# Minibinder substitutions against a MutH/Sau3AI domain protein

The target is a DNA mismatch repair MutH/type II restriction enzyme Sau3AI domain-containing protein from unclassified Enterobacteriaceae.

Target sequence: MDYMNINKIFSNNINSEKILLLRASLITGHYLINIAKWLNYNIPINLNKDKGWIGKLIELYLLGNKQKNTFNQDIPQIGIEIKTIPIDEKGNTINDTFICSFPLINKKVFIWNKSKLYKKLSKILWIPIITKSKNTPLSMRVIGKPIIWKPSKKDYKKLYNDWIGLITLFISGNIENINYYNGTILVVKTKSKKNKLIKTINKDNNIILTKSRAFYLKKNFTKLFFIKYK

Starting 82-residue minibinder: MGPGERAELERSTLEDLQQIEREVEADLADPDKELDPTGFAERFDALLDNAQRVGDFNPDAKREMSEIVERIVDRIIDRLLR

Computed backbone of the complex, before any changes:
Amino acid sequence: MDYMNINKIFSNNINSEKILLLRASLITGHYLINIAKWLNYNIPINLNKDKGWIGKLIELYLLGNKQKNTFNQDIPQIGIEIKTIPIDEKGNTINDTFICSFPLINKKVFIWNKSKLYKKLSKILWIPIITKSKNTPLSMRVIGKPIIWKPSKKDYKKLYNDWIGLITLFISGNIENINYYNGTILVVKTKSKKNKLIKTINKDNNIILTKSRAFYLKKNFTKLFFIKYK
Amino acid sequence: MGPGERAELERSTLEDLQQIEREVEADLADPDKELDPTGFAERFDALLDNAQRVGDFNPDAKREMSEIVERIVDRIIDRLLR
């Protein structure tokens, strides 16, 4: 199977964001499994055992075989995050969306606009996957219309306020008390299917063991990206 | 690469880009036609690579070819995502 190399496309002085959007638009309306067969990409029996499979498939299609090397220095970084997101037929998002790991090590300084969260949220190519429910067979899942998204000024204000509140809860030793409602559009959740505990430091400077955490965008926020499906 | 081969690469690449633009317009005019992402992607990528190679000896020709590429991309995006 011949994979398109996104780095070649960027070297032609063409807007890389437009090229990604074009590629995503070409698979709109297609079944996921048909794209996987076309790419000779292994289709899992149980998606619960390979939760990242859909994202890996879409990245393989959009970016090709990603072998980063020093010669990619001549090709500008795109500055766009690619994320798949399940939606129902009405355009409602089904789940909160993972963005990045939550820092459980108390670092010297937490700076919003240098954070991994801020960088990953700065521009996103959303690839909606039309899924009636979590139980919908992989063979019935369809790729929807892509959307390039960046936070509005209002969104940035909410994200910052949520972030600072959640980081402050961690710094003050209250990681175990973070709940769904501490943020308005951003939430910190334990990562699923983890038996592994991670060391962190509580406010009394004692080492404690806790589950890993991650930042998620709430589904009631992300559903606003897909209004046109309604 | 010799001068004859460079001239032929430039000519054939421009002709092929113009042809793919006509094919895209015809395909988009047919509401029942389903685009084949693999066939288009492979042809388009080959033409982008050839346009880059032309740019190594004729940057003005590459600039013209890039304008054709941009038109094709804009047309497809506008039709499929509007």

The starting site centres on the target's helical residues L21, L22, S25 and L26, with the positively charged K18 alongside. The binder covers this largely hydrophobic patch with helices 2 and 3.

All structures and outcomes here are computed predictions, not laboratory measurements. Each variant is built on and compared with the reference, the best design so far. Substitutions are always in the binder.

## 1. D45E and L81V

This variant's predicted grip on the target is looser than the reference's. Binder D45 only grazes target R23, while L81 rests against target L21, S25, K145 and P146. The variant has no reliable placement. A shorter valine may underfill that patch, but the two substitutions are not separated here.

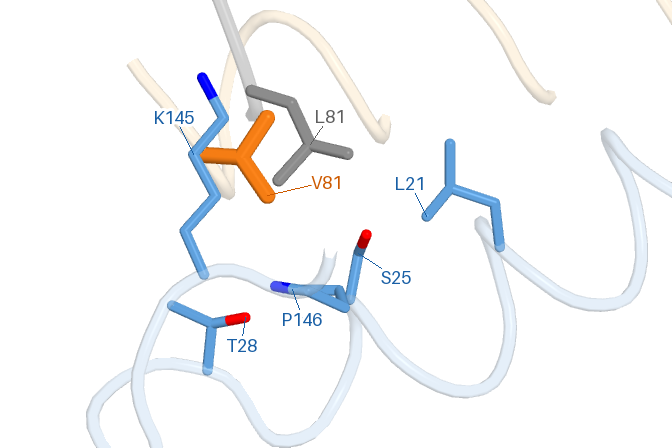
L81V near target L21, S25, K145 and P146, with the old side chain gray, the new one orange and target residues blue. Throughout, dashed lines are the polar contacts of just the one model drawn; a bond that most other predictions lack is treated as absent in the text.

## 2. D45H and D74L

We'd expect this pair to bind more weakly than the reference. Both substitutions remove negative charge, from beside target R23 and from a salt bridge with target K18 respectively. Poorer charge pairing is a plausible cause, though the variant's position is too uncertain to show it.

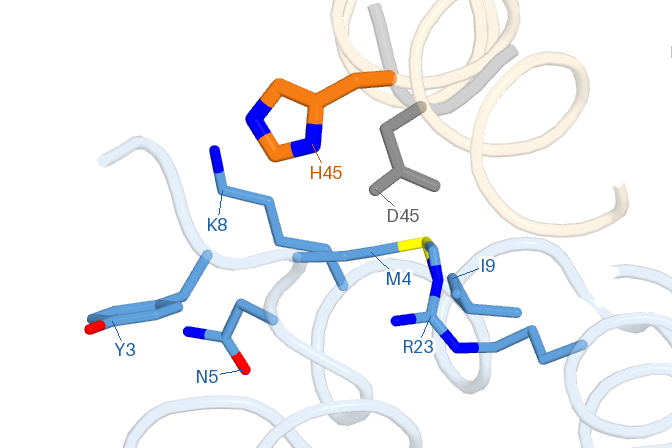
D45H laid onto the reference pose, near target K8, I9 and R23.

## 3. T38L

T38L is predicted to strengthen the interaction and becomes the reference. This helix 2 position lies against target W38 before and after, and binder P37 gains contact with target H30. Leucine's larger nonpolar surface probably suits the aromatic neighbour better than threonine does.

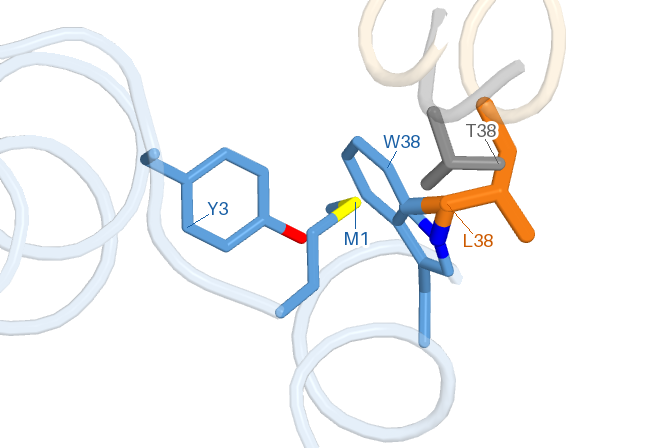
T38L beside target M1, Y3 and W38.

## 4. Q52H and L81N

With Q52H and L81N, modelled binding is weaker than in the reference. Histidine sits closer against target K8, but asparagine reduces leucine's broad packing to a glancing contact with target K145. Binder R82 also loses its backbone hydrogen bond to that lysine. The losses on helix 3 seem to outweigh the gain.

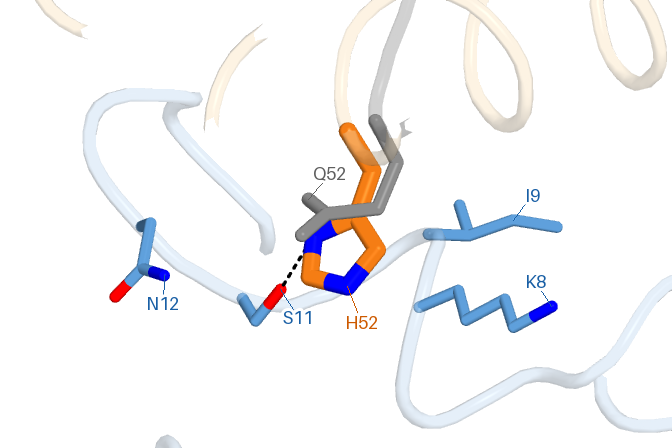
Q52H near target K8, I9, S11 and N12.

## 5. E70D and V73A

This pair far outperforms the reference in predicted binding, and both substitutions carry forward. Where binder E70 only skimmed target K18, D70 packs against it and forms a salt bridge, and binder D74 adds packing there too. A73 keeps valine's contacts with target K18 and L22. Shorter side chains may let helix 3 settle closer, though neither can be credited alone.

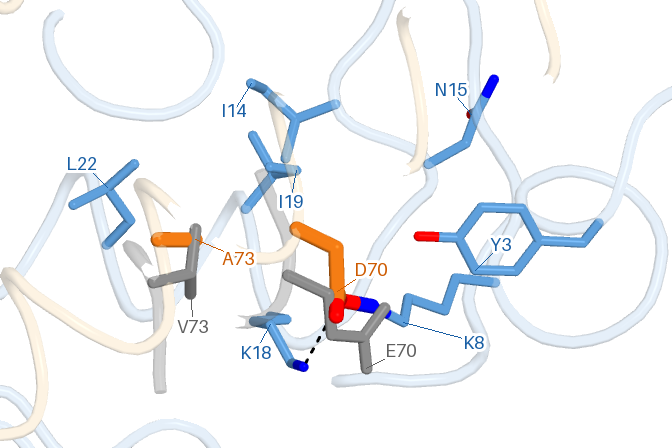
V73A and E70D near target K18, I19 and L22.

## 6. L38D and A41Y

Computed binding is greatly weakened by L38D and A41Y, and no dependable pose emerges. In the reference, binder L38 lies against target I35 and W38, while A41 lightly touches target R23, L26 and Y61. A charge in a nonpolar contact, a bulky ring in a small space, or both could be responsible.

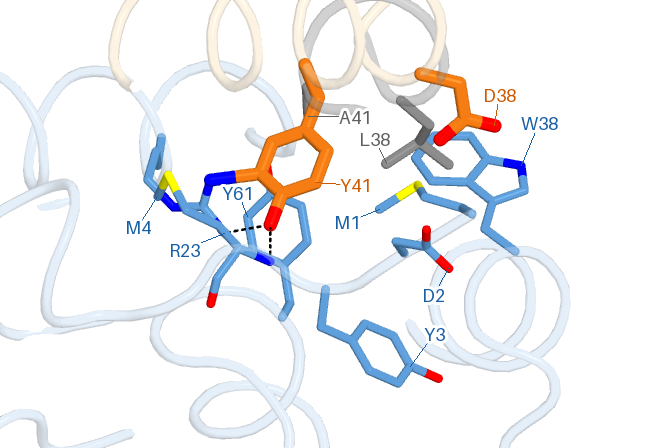
A41Y and L38D among target Y3, R23, W38 and Y61.

## 7. F40H

The F40H variant's modelled grip is looser than before. Phenylalanine on helix 2 leans on target L26, whereas histidine keeps no consistent target contact and the binder shifts. The more polar ring is probably a poorer partner for leucine.

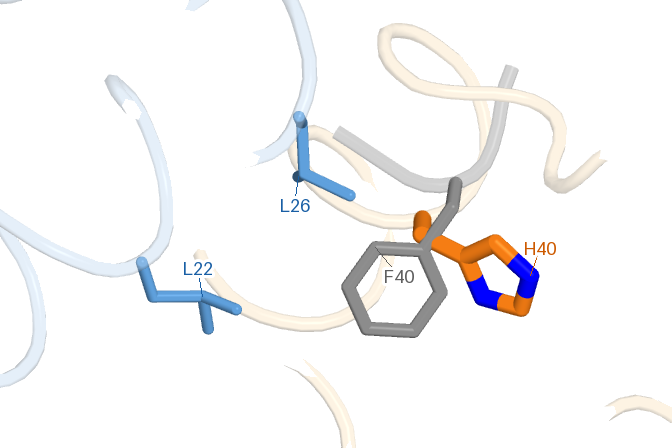
F40H beside target L22 and L26.

## 8. F44L

For F44L, we'd expect stronger binding, and it becomes the reference. Phenylalanine packed against target L22, while leucine only brushes I19 and L22. The binder repositions, bringing its L38, A41 and V69 onto target M4, L22 and I19 respectively. It gives up L38's contact with target W38, F40's with target L26, and D70's salt bridge. The benefit may come from the new seating, since leucine's own contacts do not explain it.

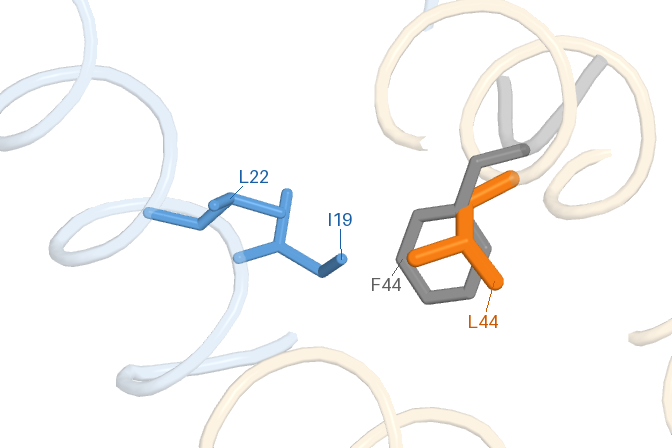
F44L near target I19 and L22, with the earlier binder laid onto the variant's pose.

## 9. D45N and D49L

Together these helix 2 substitutions are predicted to weaken the interaction. Binder D45 now has a salt bridge with target R23 and a backbone hydrogen bond with N12. Neutral N45 instead bonds to the backbone of target N13 and N15, while position 49 stays in marginal contact. Other packing is both gained and lost. The missing salt bridge is a likely contributor.

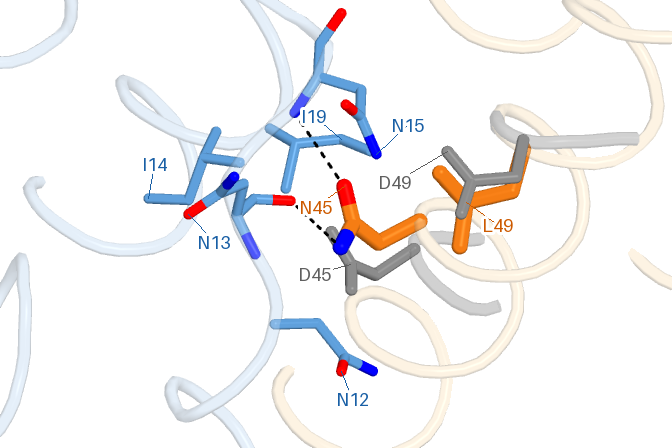
D45N and D49L near target N12, N13, N15 and I19, with the earlier binder laid onto the variant's pose.

## 10. I77H

In the I77H variant, predicted binding is far weaker than in the reference. Isoleucine on helix 3 nestles against target L21 and L22, and with histidine the binder cannot be placed reliably. A flat, polar ring probably fits poorly at the centre of the hydrophobic patch.

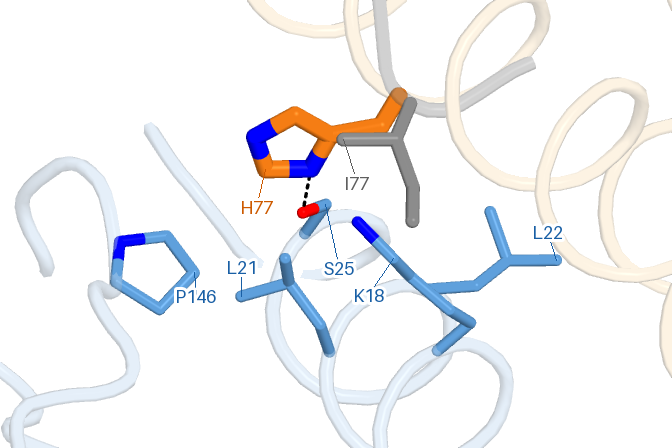
I77H among target K18, L21, L22 and S25.

## 11. E42M and D70Q

This pair roughly matches the reference in computed binding and is not kept. Methionine touches target I9 as glutamate did. Glutamine loses aspartate's hydrogen bond to target S16 and most contact with K18. Binder D45 gains a hydrogen bond to target S11, while binder P37 leaves target L26, so the changes may offset each other.

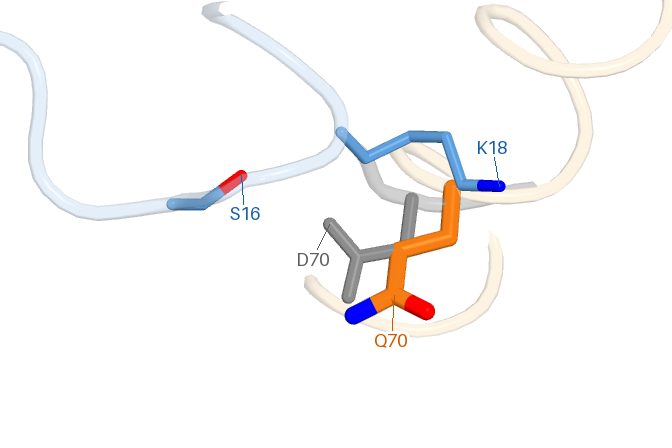
D70Q beside target S16 and K18.

## 12. D70P

Predicted binding falls sharply with D70P, leaving no trustworthy pose. Proline's side chain cannot replace aspartate's hydrogen bond to target S16. The variant with glutamine lost that bond without an overall penalty, so distortion of helix 3 by proline is the likelier cause.

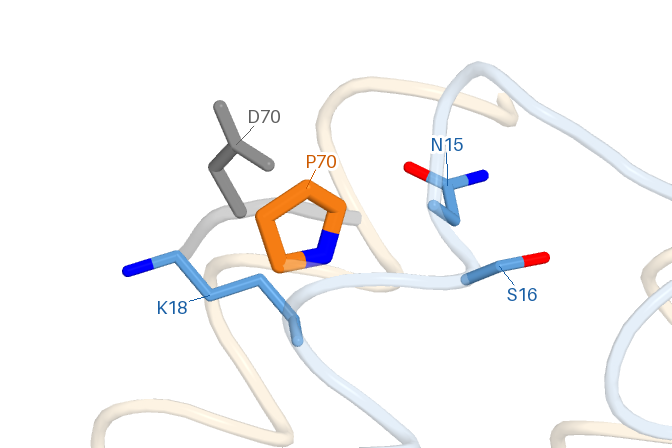
D70P near target N15, S16 and K18.

## 13. D45T and I77V

This variant's expected grip is looser than the reference's. Threonine still touches target N12 but loses the backbone hydrogen bond there and the salt bridge with R23. Valine retains target L21 and L22 and adds S25, while binder L38 and A73 lose some packing. Lost charge at 45 is again a suspect, but is not isolated.

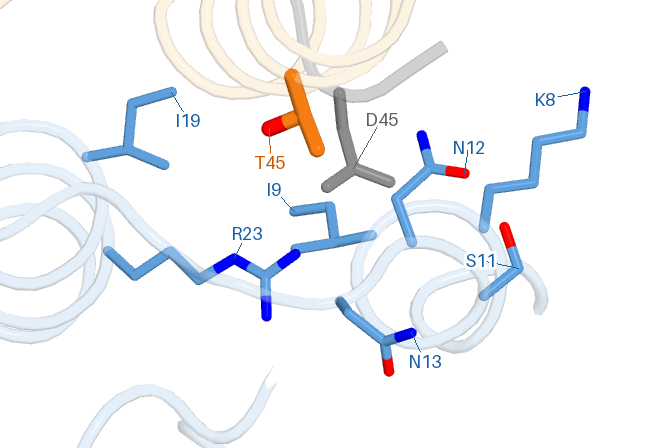
D45T near target S11, N12, I19 and R23.

## 14. S12T and P37A

We'd expect binding on par with the reference, which stays unchanged. Binder position 12, on helix 1, has no lasting target contact with either residue. Alanine at 37 keeps only a trace of proline's contact with target L26, suggesting that this contact matters little.

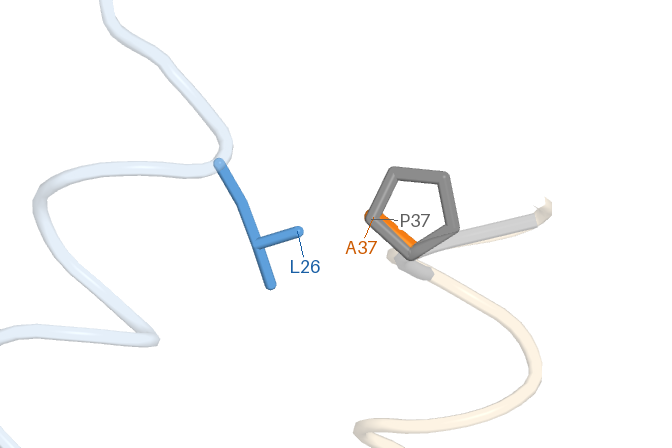
P37A beside target L26.

## 15. E42I and L48S

These helix 2 substitutions strengthen the modelled interaction, and both carry forward. Position 42 still meets target I9, and position 48 still meets target I19. Binder L38 trades target M4 for Y3 and I6, and binder L44 settles onto target I19. Better hydrophobic packing along the helix may explain the gain, though each substitution's share is unknown.

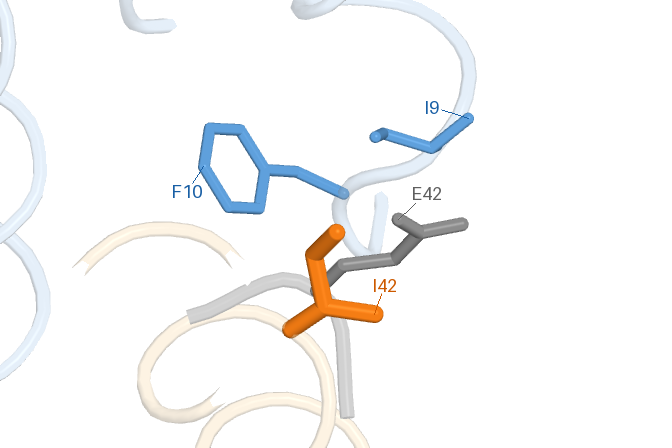
E42I beside target I9 and F10.

## 16. D45E

With D45E alone, predicted binding is about as strong as in the reference, which is retained. Glutamate keeps the salt bridge with target R23, the hydrogen bond to S11's backbone and the contact with F10. In this setting, charge appears to matter more than length.

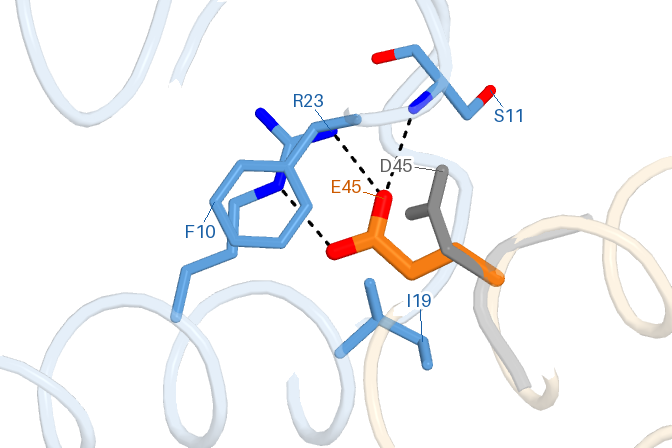
D45E among target F10, S11, I19 and R23.

## The best design and what the target wants

Variant 15 is the best overall, with far better predicted binding than the start and a confidently modelled interface. It carries T38L, E42I, F44L, L48S, E70D and V73A.

Final sequence: MGPGERAELERSTLEDLQQIEREVEADLADPDKELDPLGFAIRLDALSDNAQRVGDFNPDAKREMSEIVDRIADRIIDRLLR

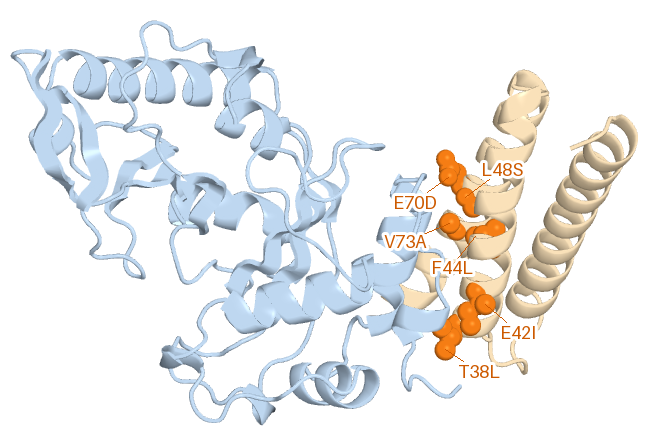
The final complex, with the target pale blue, the binder pale orange and side chains that differ from the start as orange spheres.

The predictions favor a hydrophobic centre. On helix 3, binder I76, I77, L80 and L81 cover target L21, L22, S25 and L26, with L81 reaching K145 and P146. On helix 2, nonpolar L38 and I42 meet the target's N-terminal segment, and L44 meets target I19. Extra bulk does not always help: leucine is preferred to phenylalanine at 44, and the best design has small residues at 41, 48 and 73.

Around that centre, the predictions favor acidic side chains: aspartate or glutamate at binder position 45 for target R23, and aspartates at 70 and 74 by target S16 and K18. They disfavor histidine at 40 or 77 and proline at 70. Paired substitutions also argue, less directly, against charge at 38, bulk at 41, neutral residues at 45 or 74, and a shorter or polar residue at 81.